Changing an antibody Fv against a bacterial SseB domain protein

We start with an antibody Fv whose loops rest on the strands and adjoining loops of its target, a bacterial SseB protein N-terminal domain-containing protein. The structures and outcomes here are all model predictions, and none has been tested by experiment.

The target: MAAFIKQANTYFVALYPQSGGSGRINFYCADDYRLYVIFTEDAASSTNTFNAGTKTGVAYADIVHFPYYIDLARNEKPVNVTFNPDATPPRFVIHSNEPIGEGEM

The starting Fv: VH: EVQLQESGPGLVKPSETLSLTCTVSGFSLNEYDVSWVRQPPGKGLEWLGVMLPTGSAIYNSVFKSRLTISKDNSKNQVSLKLSSVTAADTAVYYCARLLEYDLVLGYWGQGTLVTVSS VL: DIVLTQSPDSLAVSLGERATINCRASESLYDYGDNYLHWFQQKPGQPPKLLIYRASNRQSGIPDRFSGSGSRTDFTLTISSLQAEDVAVYYCHQTYTWEQTFGGGTKVEIK

Predicted complex (target, then binder):
Amino acid sequence: MAAFIKQANTYFVALYPQSGGSGRINFYCADDYRLYVIFTEDAASSTNTFNAGTKTGVAYADIVHFPYYIDLARNEKPVNVTFNPDATPPRFVIHSNEPIGEGEM
Amino acid sequence: EVQLQESGPGLVKPSETLSLTCTVSGFSLNEYDVSWVRQPPGKGLEWLGVMLPTGSAIYNSVFKSRLTISKDNSKNQVSLKLSSVTAADTAVYYCARLLEYDLVLGYWGQGTLVTVSS
Amino acid sequence: DIVLTQSPDSLAVSLGERATINCRASESLYDYGDNYLHWFQQKPGQPPKLLIYRASNRQSGIPDRFSGSGSRTDFTLTISSLQAEDVAVYYCHQTYTWEQTFGGGTKVEIK
């Protein structure tokens, strides 16, 4: 499956202090795609996955980077997610659009 | 701690609408999917549908013409309505939440028996 | 619909012996790094309890005697040394699609 982009329409943020300082950001995207970003202290020990049947991606990130993800989600309009299921492991990029491209053909 | 609790009438007359509520605590309905699963007495498990954090629902195709799942975030509740019930709809009804991600059902309510009888 | 076929329908095993339960899916449950097949235990009057998720990952609090294996269409739940408290019905469950399905169940009893 070739890489593709879906605009994130909404997102959910949770920070779990009692779970050893972990967190989660769910990006809910166009066409019912979604990306769950799981933040832990040991993100490198986990592998990204993508389920094409439920259009659900799971990525892992170090909890120390949590504020950067929040900053991007809160300040960029629109936020986009590039899904690359054929990468090994699956790869996802959370990114902005170019300002000139926003609302233009 | 994560908890789910089903509630509703235990007896429903044929042709009427079965209505159940799942009250959740320890998590947000904007964070996790919540599914409804039923089990007829002495039989296996049947998945009915799921309420997504976005407010959309996805239904088992066998039931979708009779089934409505909705939520109220402010009350921490997910509701199930199944119209035009028959004796075949007699079952224990469960609500369940995902473990961490995807649809794997890690947390279950205790279930509530609904009997369809005259 | 993805059909999950469990075998056997019932199984009698002596205490301390190995119990093996199979689940076959009508389509591959593997996608982009994972298998979306899970195992549940259900005792009378109780809700299902998650044992194994994504084919081989043991849920927290589940004893080491439970293990899962397999990939794509063929999956196995193994109880390496059956205990009295393991008498239950076991279900496989797939979440590869939105329209989830369960296997028909395998009843495990003490011989």

Numbering runs sequentially along each chain, without an antibody scheme, and binder residues carry a VH or VL label.

In CDR-H1, VH S28, N30 and E31 gather around target F12, VH Y32 meets target R24, and VH D33 forms a salt bridge with target R34. In CDR-H2, VH P53 and T54 lie against target Y28, while CDR-H3 sets VH Y101 on target I38, V58 and Y60. VL Y32 rests on target F50 and P85, VL Y36 on target N51, and VL W98 on target R34 and T54. Each mutant is compared with the reference, the best design so far.

We begin with VH D102N, and the calculation is indifferent to it. This CDR-H3 aspartate only grazes target R34, Y36 and T54, and the asparagine makes no lasting contact. A hydrogen bond from the VL T95 backbone to target N51 also goes. The charge here seems to matter little, and the reference stays.

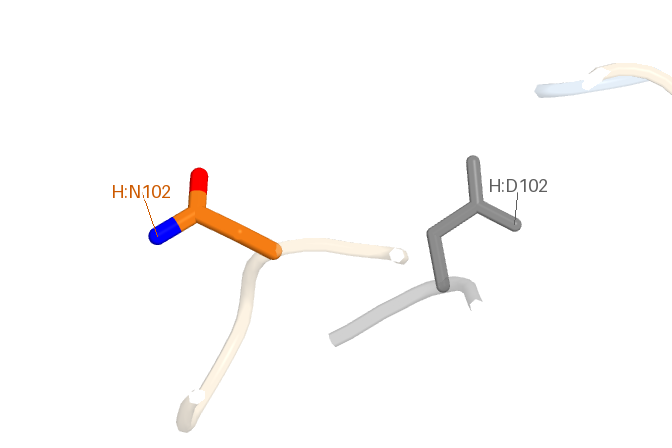
VH D102N, with the old binder laid onto the new pose and no target residue near enough to draw; close-ups show old side chains gray, new ones orange and target residues blue. The close-ups each come from a single predicted structure, whose polar contacts are dashed; only those that persist from model to model count as bonds in the text.

The next mutant combines VH E31Y, VL Y32S and VL Y96T, and is strongly disfavored. The model cannot place it reliably on the target. In the reference, VH E31 touches target F12 and hydrogen-bonds to Y16 and N26, VL Y32 covers target F50 and P85, and VL Y96 is peripheral. Two well-engaged side chains change together, so we cannot single one out.

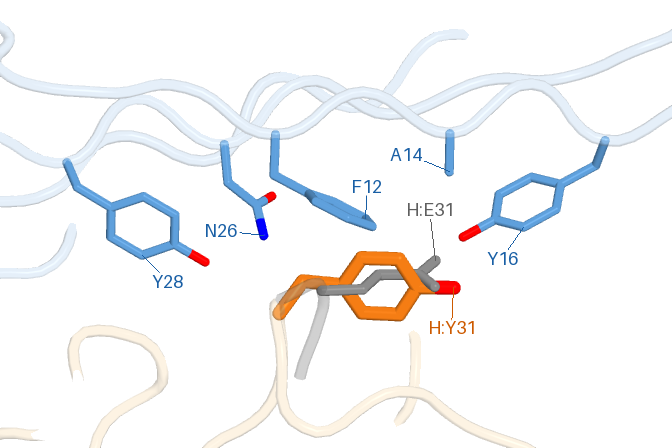
VH E31Y, with target F12, A14, Y16, N26 and Y28.

VH D33S, on its own, is heavily disfavored by the calculation. The aspartate pairs with target R34, whereas serine is shorter and uncharged, and the mutant has no dependable docking position. The natural inference is that this salt bridge anchors the complex.

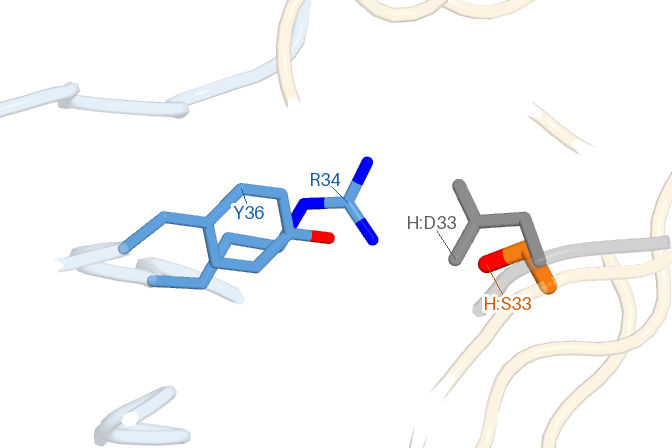
VH D33S laid onto the earlier design's pose, with target R34 and Y36.

With VH L103I, the calculation shows no real preference. Leucine lies against target T54, while isoleucine leans on target T56, and the VH Y101 backbone gains a hydrogen bond to target Y60. Either aliphatic shape apparently suits these threonines, and we keep leucine.

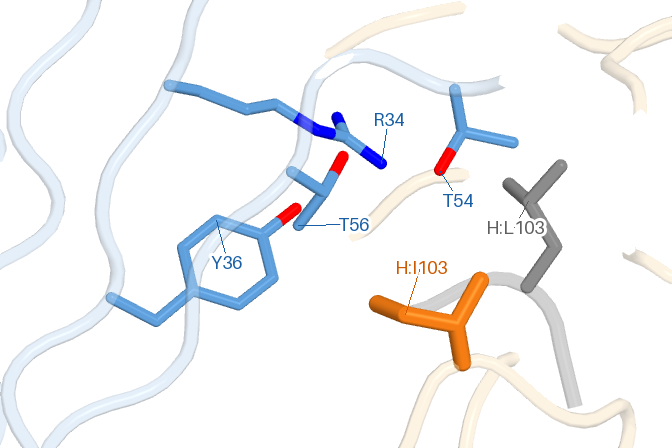
VH L103I, with target R34, Y36, T54 and T56.

VL Y32V also comes out about level. The valine keeps target F50, gives up P85, and reaches target M1, F83 and P90, with a backbone-to-backbone hydrogen bond to F50. These new contacts may make up for the missing ring, but they bring no advantage, so tyrosine remains.

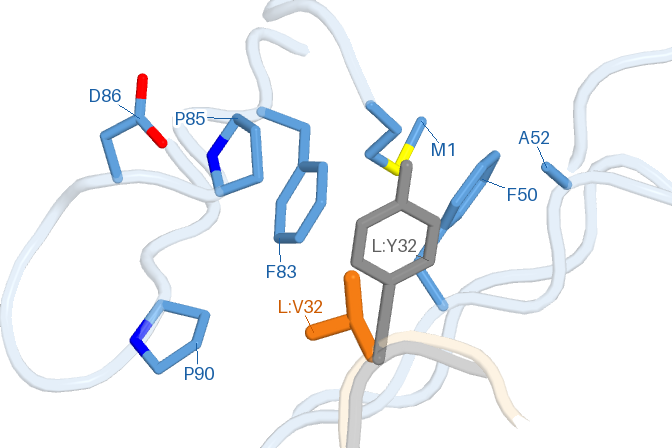
VL Y32V, with target M1, F50, A52, F83, P85, D86 and P90.

Now take VL D34S together with VL T97S, a pair the calculation favors. Before and after, VL position 34 only skims target T49, and VL position 97 target T54. The differences lie elsewhere: VH E31 gains contact with target R24, VH L103 reaches target Y36, and VH Y101 trades packing against target Y60 for a backbone hydrogen bond. The VL T95 bond to target N51 is lost. These contacts offer no clear explanation, nor can we divide the credit. Both serines enter the new reference.

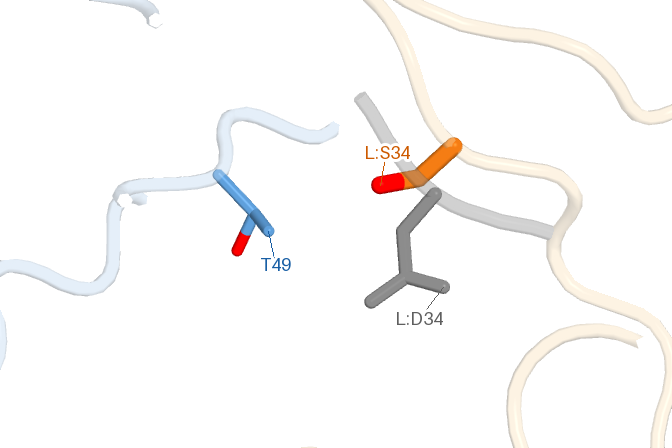
VL D34S, with target T49.

On that background, VL Y32N is sharply disfavored. A small polar amide replaces the ring that covered target F50 and P85, and no trustworthy pose emerges. Size alone is an unlikely cause, since valine was tolerated earlier; asparagine probably suits this nonpolar patch poorly.

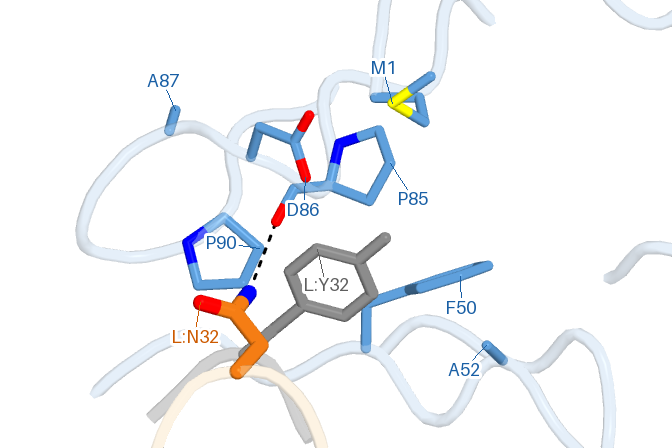
VL Y32N, with target M1, F50, A52, P85, D86, A87 and P90.

The calculation disfavors VL Y36F. In the current reference, the tyrosine hydrogen-bonds to the backbone of target F50. Phenylalanine still lies against target N51 but has no hydroxyl to make that bond. This likely explains the setback, which comes despite added contacts from VH E31 to target Y16, VL R54 to target T49 and VL T95 to target N51.

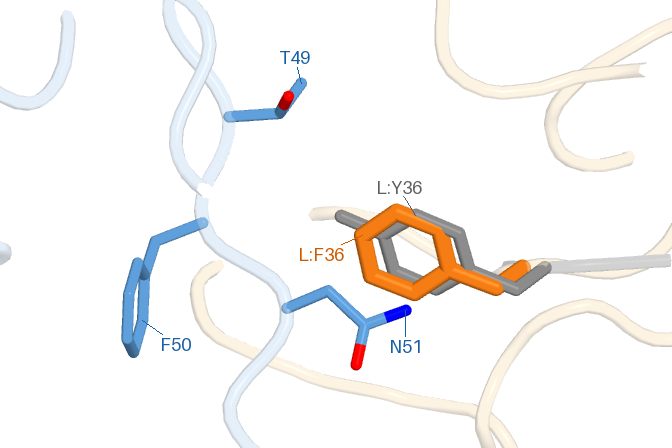
VL Y36F, with target T49, F50 and N51.

VL Y32I is disfavored by a wide margin. Isoleucine touches target M1, F50, F83 and P90, just as valine did, and the VL T95 bond to target N51 returns. It lacks valine's backbone bond to target F50, and the reference has changed since then, but the contacts do not really account for so large a gap. Being hydrophobic is evidently not enough here.

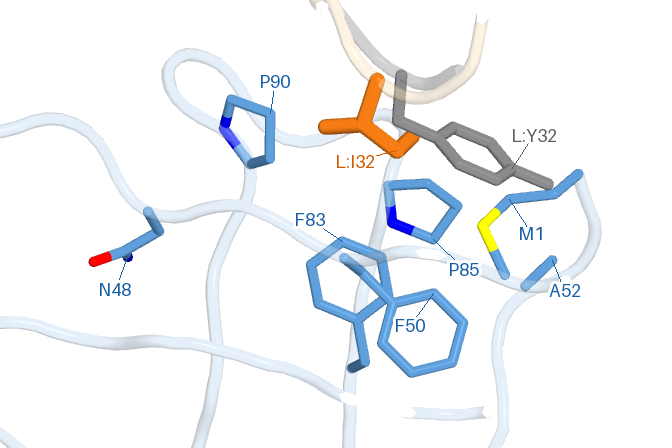
VL Y32I, with target M1, N48, F50, A52, F83, P85 and P90.

Next come VH S56K, VL D31T and VL Y96H, and together they are favored. The CDR-H2 serine had no stable partner, while the longer, positive lysine forms a salt bridge with target D32. VL T31 loses the aspartate's hydrogen bond to the target A52 backbone, and VL H96 loses the tyrosine's backbone bond to target N51; both now touch only lightly. VL T95 regains its bond to target N51. The salt bridge is a plausible source of the gain, though no mutant isolates it. All three changes carry forward.

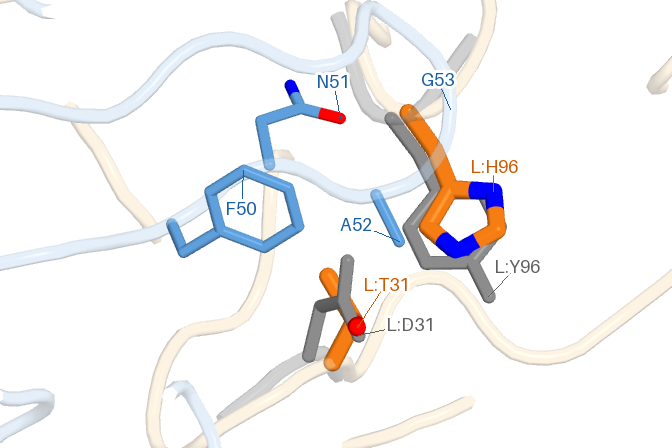
VL D31T and VL Y96H, with target F50, N51, A52 and G53.

VL W98S is disfavored in the calculation. The broad CDR-L3 indole lies against target R34 and T54, whereas serine just brushes target G53. A new backbone hydrogen bond between VL H96 and target G53 does not appear to compensate. Aromatic rings pack well against arginine, and that cover is probably what the mutant misses.

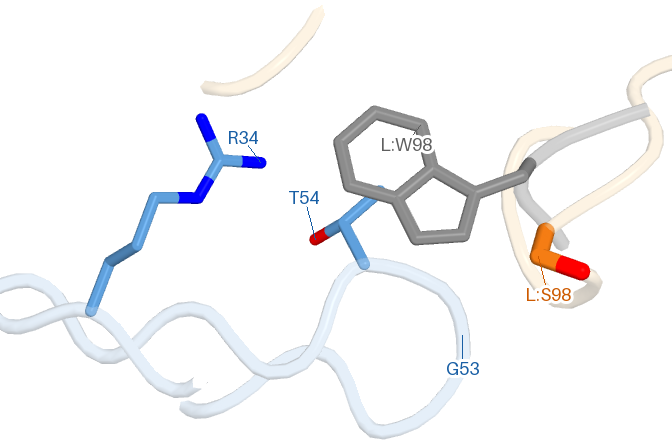
VL W98S, with target R34, G53 and T54.

Pairing VH D33Y with VL Y32F gives a strongly disfavored mutant, for which the model finds no convincing placement. VH position 33 loses the charge that paired with target R34. VL position 32, whose tyrosine now contacts target F50, A52, P85 and D86, loses only a hydroxyl. Given VH D33S, I suspect the missing salt bridge, but the phenylalanine is never tested alone.

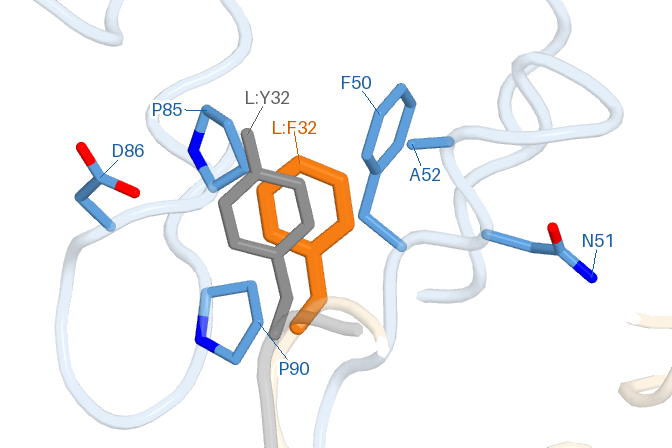
VL Y32F laid onto the earlier design's pose, with target F50, N51, A52, P85, D86 and P90.

The combination of VH P53F, VL T31L and VL S34N is also heavily disfavored. Again the binding position is uncertain. The compact proline sat against target Y28, while the two VL residues made only glancing contacts along target T49 to A52. Phenylalanine might crowd target Y28 or reshape CDR-H2, though either VL change could contribute.

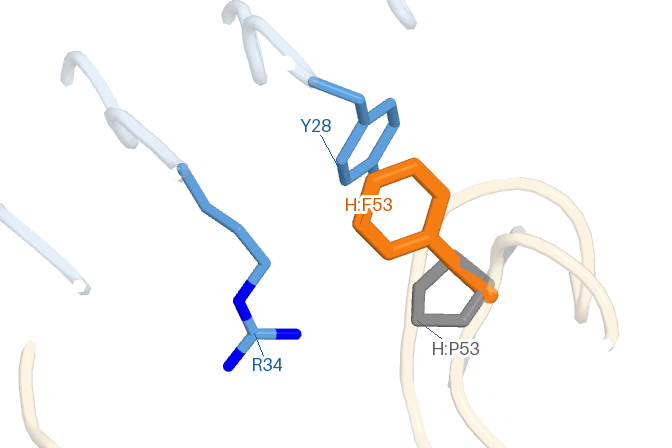
VH P53F laid onto the earlier design's pose, with target Y28 and R34.

The calculation favors VH L98Q. This leucine at the base of CDR-H3 has no consistent target contact, but glutamine hydrogen-bonds to target Y36. Nearby, VH L103 gains target T54 and loses V58, and the hydrogen bonds from VH Y32 to target R24 and VH Y101 to target Y60 disappear. Giving the target tyrosine a polar partner seems to outweigh those losses. Glutamine joins the reference.

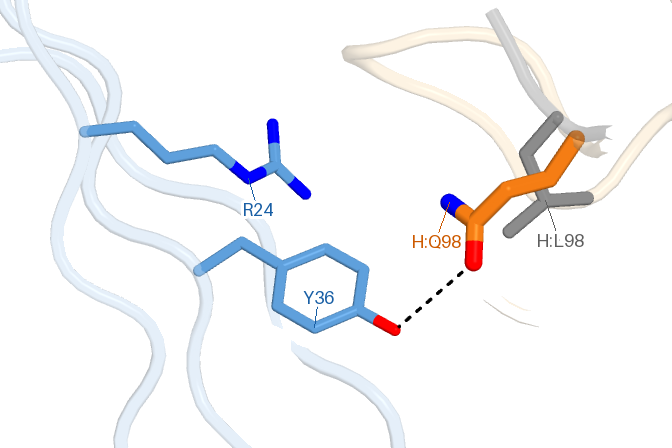
VH L98Q, with target R24 and Y36.

A mutant carrying VH Y32W, VL T31R and VL Y32K is strongly disfavored. Yet its contacts look reasonable. VH W32 rests on target R24 as tyrosine did, and VL R31 hydrogen-bonds to target N51 and contacts A52. VL K32 forms a salt bridge with target D86, but gives up the ring's packing on target F50, A52 and P85. That lost nonpolar contact may be the cost, although the three changes cannot be separated. A new salt bridge does not guarantee a gain.

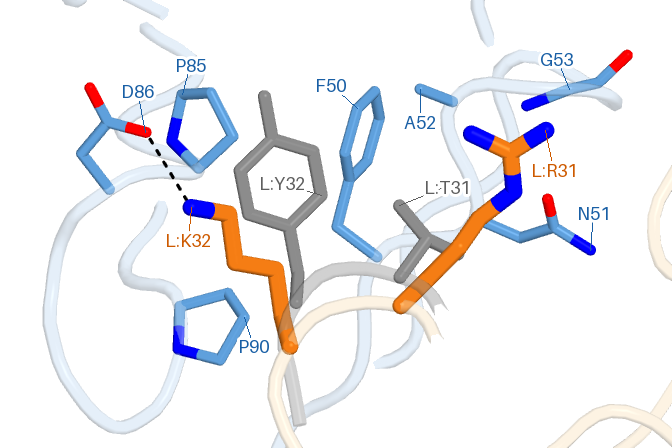
VL Y32K and VL T31R, with target F50, N51, A52, G53, P85, D86 and P90.

VH L52F is neither favored nor disfavored. Leucine hardly reaches target R34, while phenylalanine lies against it. VH Y32 recovers its hydrogen bond to target R24 and VH Q98 packs against target Y36, but the VH N30 backbone loses its bond to target Y28. These shifts may simply cancel, and leucine stays.

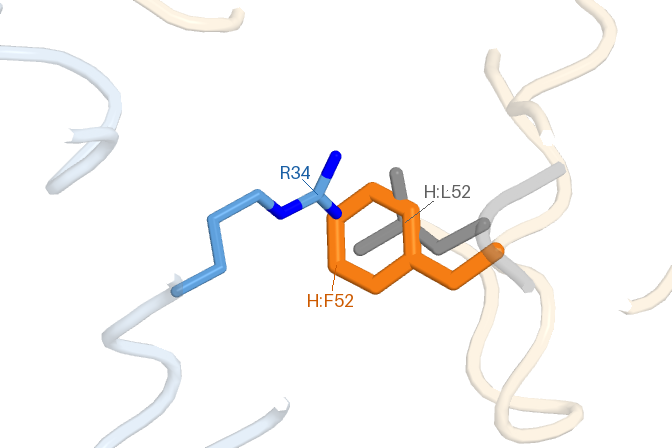
VH L52F, with target R34.

The best design overall is therefore the reference reached with VH L98Q. It carries VH S56K and L98Q with VL D31T, D34S, Y96H and T97S. The calculation strongly favors it over the start, and its interface is predicted with confidence.

Its sequence: VH: EVQLQESGPGLVKPSETLSLTCTVSGFSLNEYDVSWVRQPPGKGLEWLGVMLPTGKAIYNSVFKSRLTISKDNSKNQVSLKLSSVTAADTAVYYCARQLEYDLVLGYWGQGTLVTVSS VL: DIVLTQSPDSLAVSLGERATINCRASESLYTYGSNYLHWFQQKPGQPPKLLIYRASNRQSGIPDRFSGSGSRTDFTLTISSLQAEDVAVYYCHQTHSWEQTFGGGTKVEIK

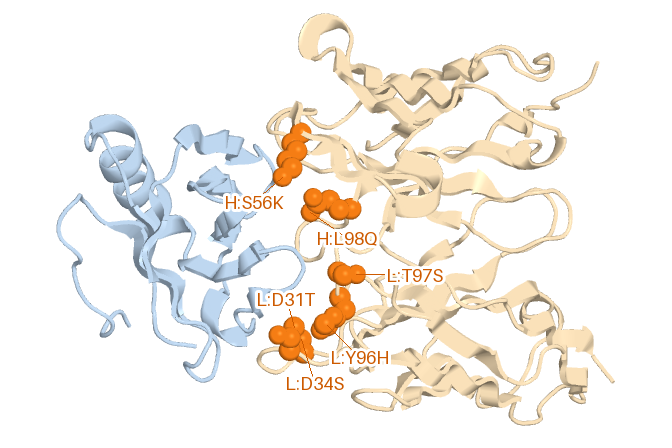
The whole final complex, with the target pale blue, the binder pale orange and side chains that differ from the start as orange spheres.

So what does this target want? The predictions favor surrounding target R34 with an aspartate at VH 33 and a large aromatic, tryptophan, at VL 98. They favor glutamine at VH 98 to hydrogen-bond with target Y36, and accept leucine or isoleucine at VH 103. Lysine at VH 56 complements target D32, though it is favored only as part of a group. VH S28, N30, E31, P53 and T54 hold the region around target F12 and Y28 in both the starting and final models.

On the VL side, the predictions favor keeping tyrosine at position 32, over target F50 and P85, and at position 36, beside target N51, where the hydroxyl appears useful. Valine is the only substitute tolerated at VL 32, and only the starting background tests it. The calculation argues against asparagine or isoleucine there, against shrinking VL W98, and above all against removing the negative charge that faces target R34.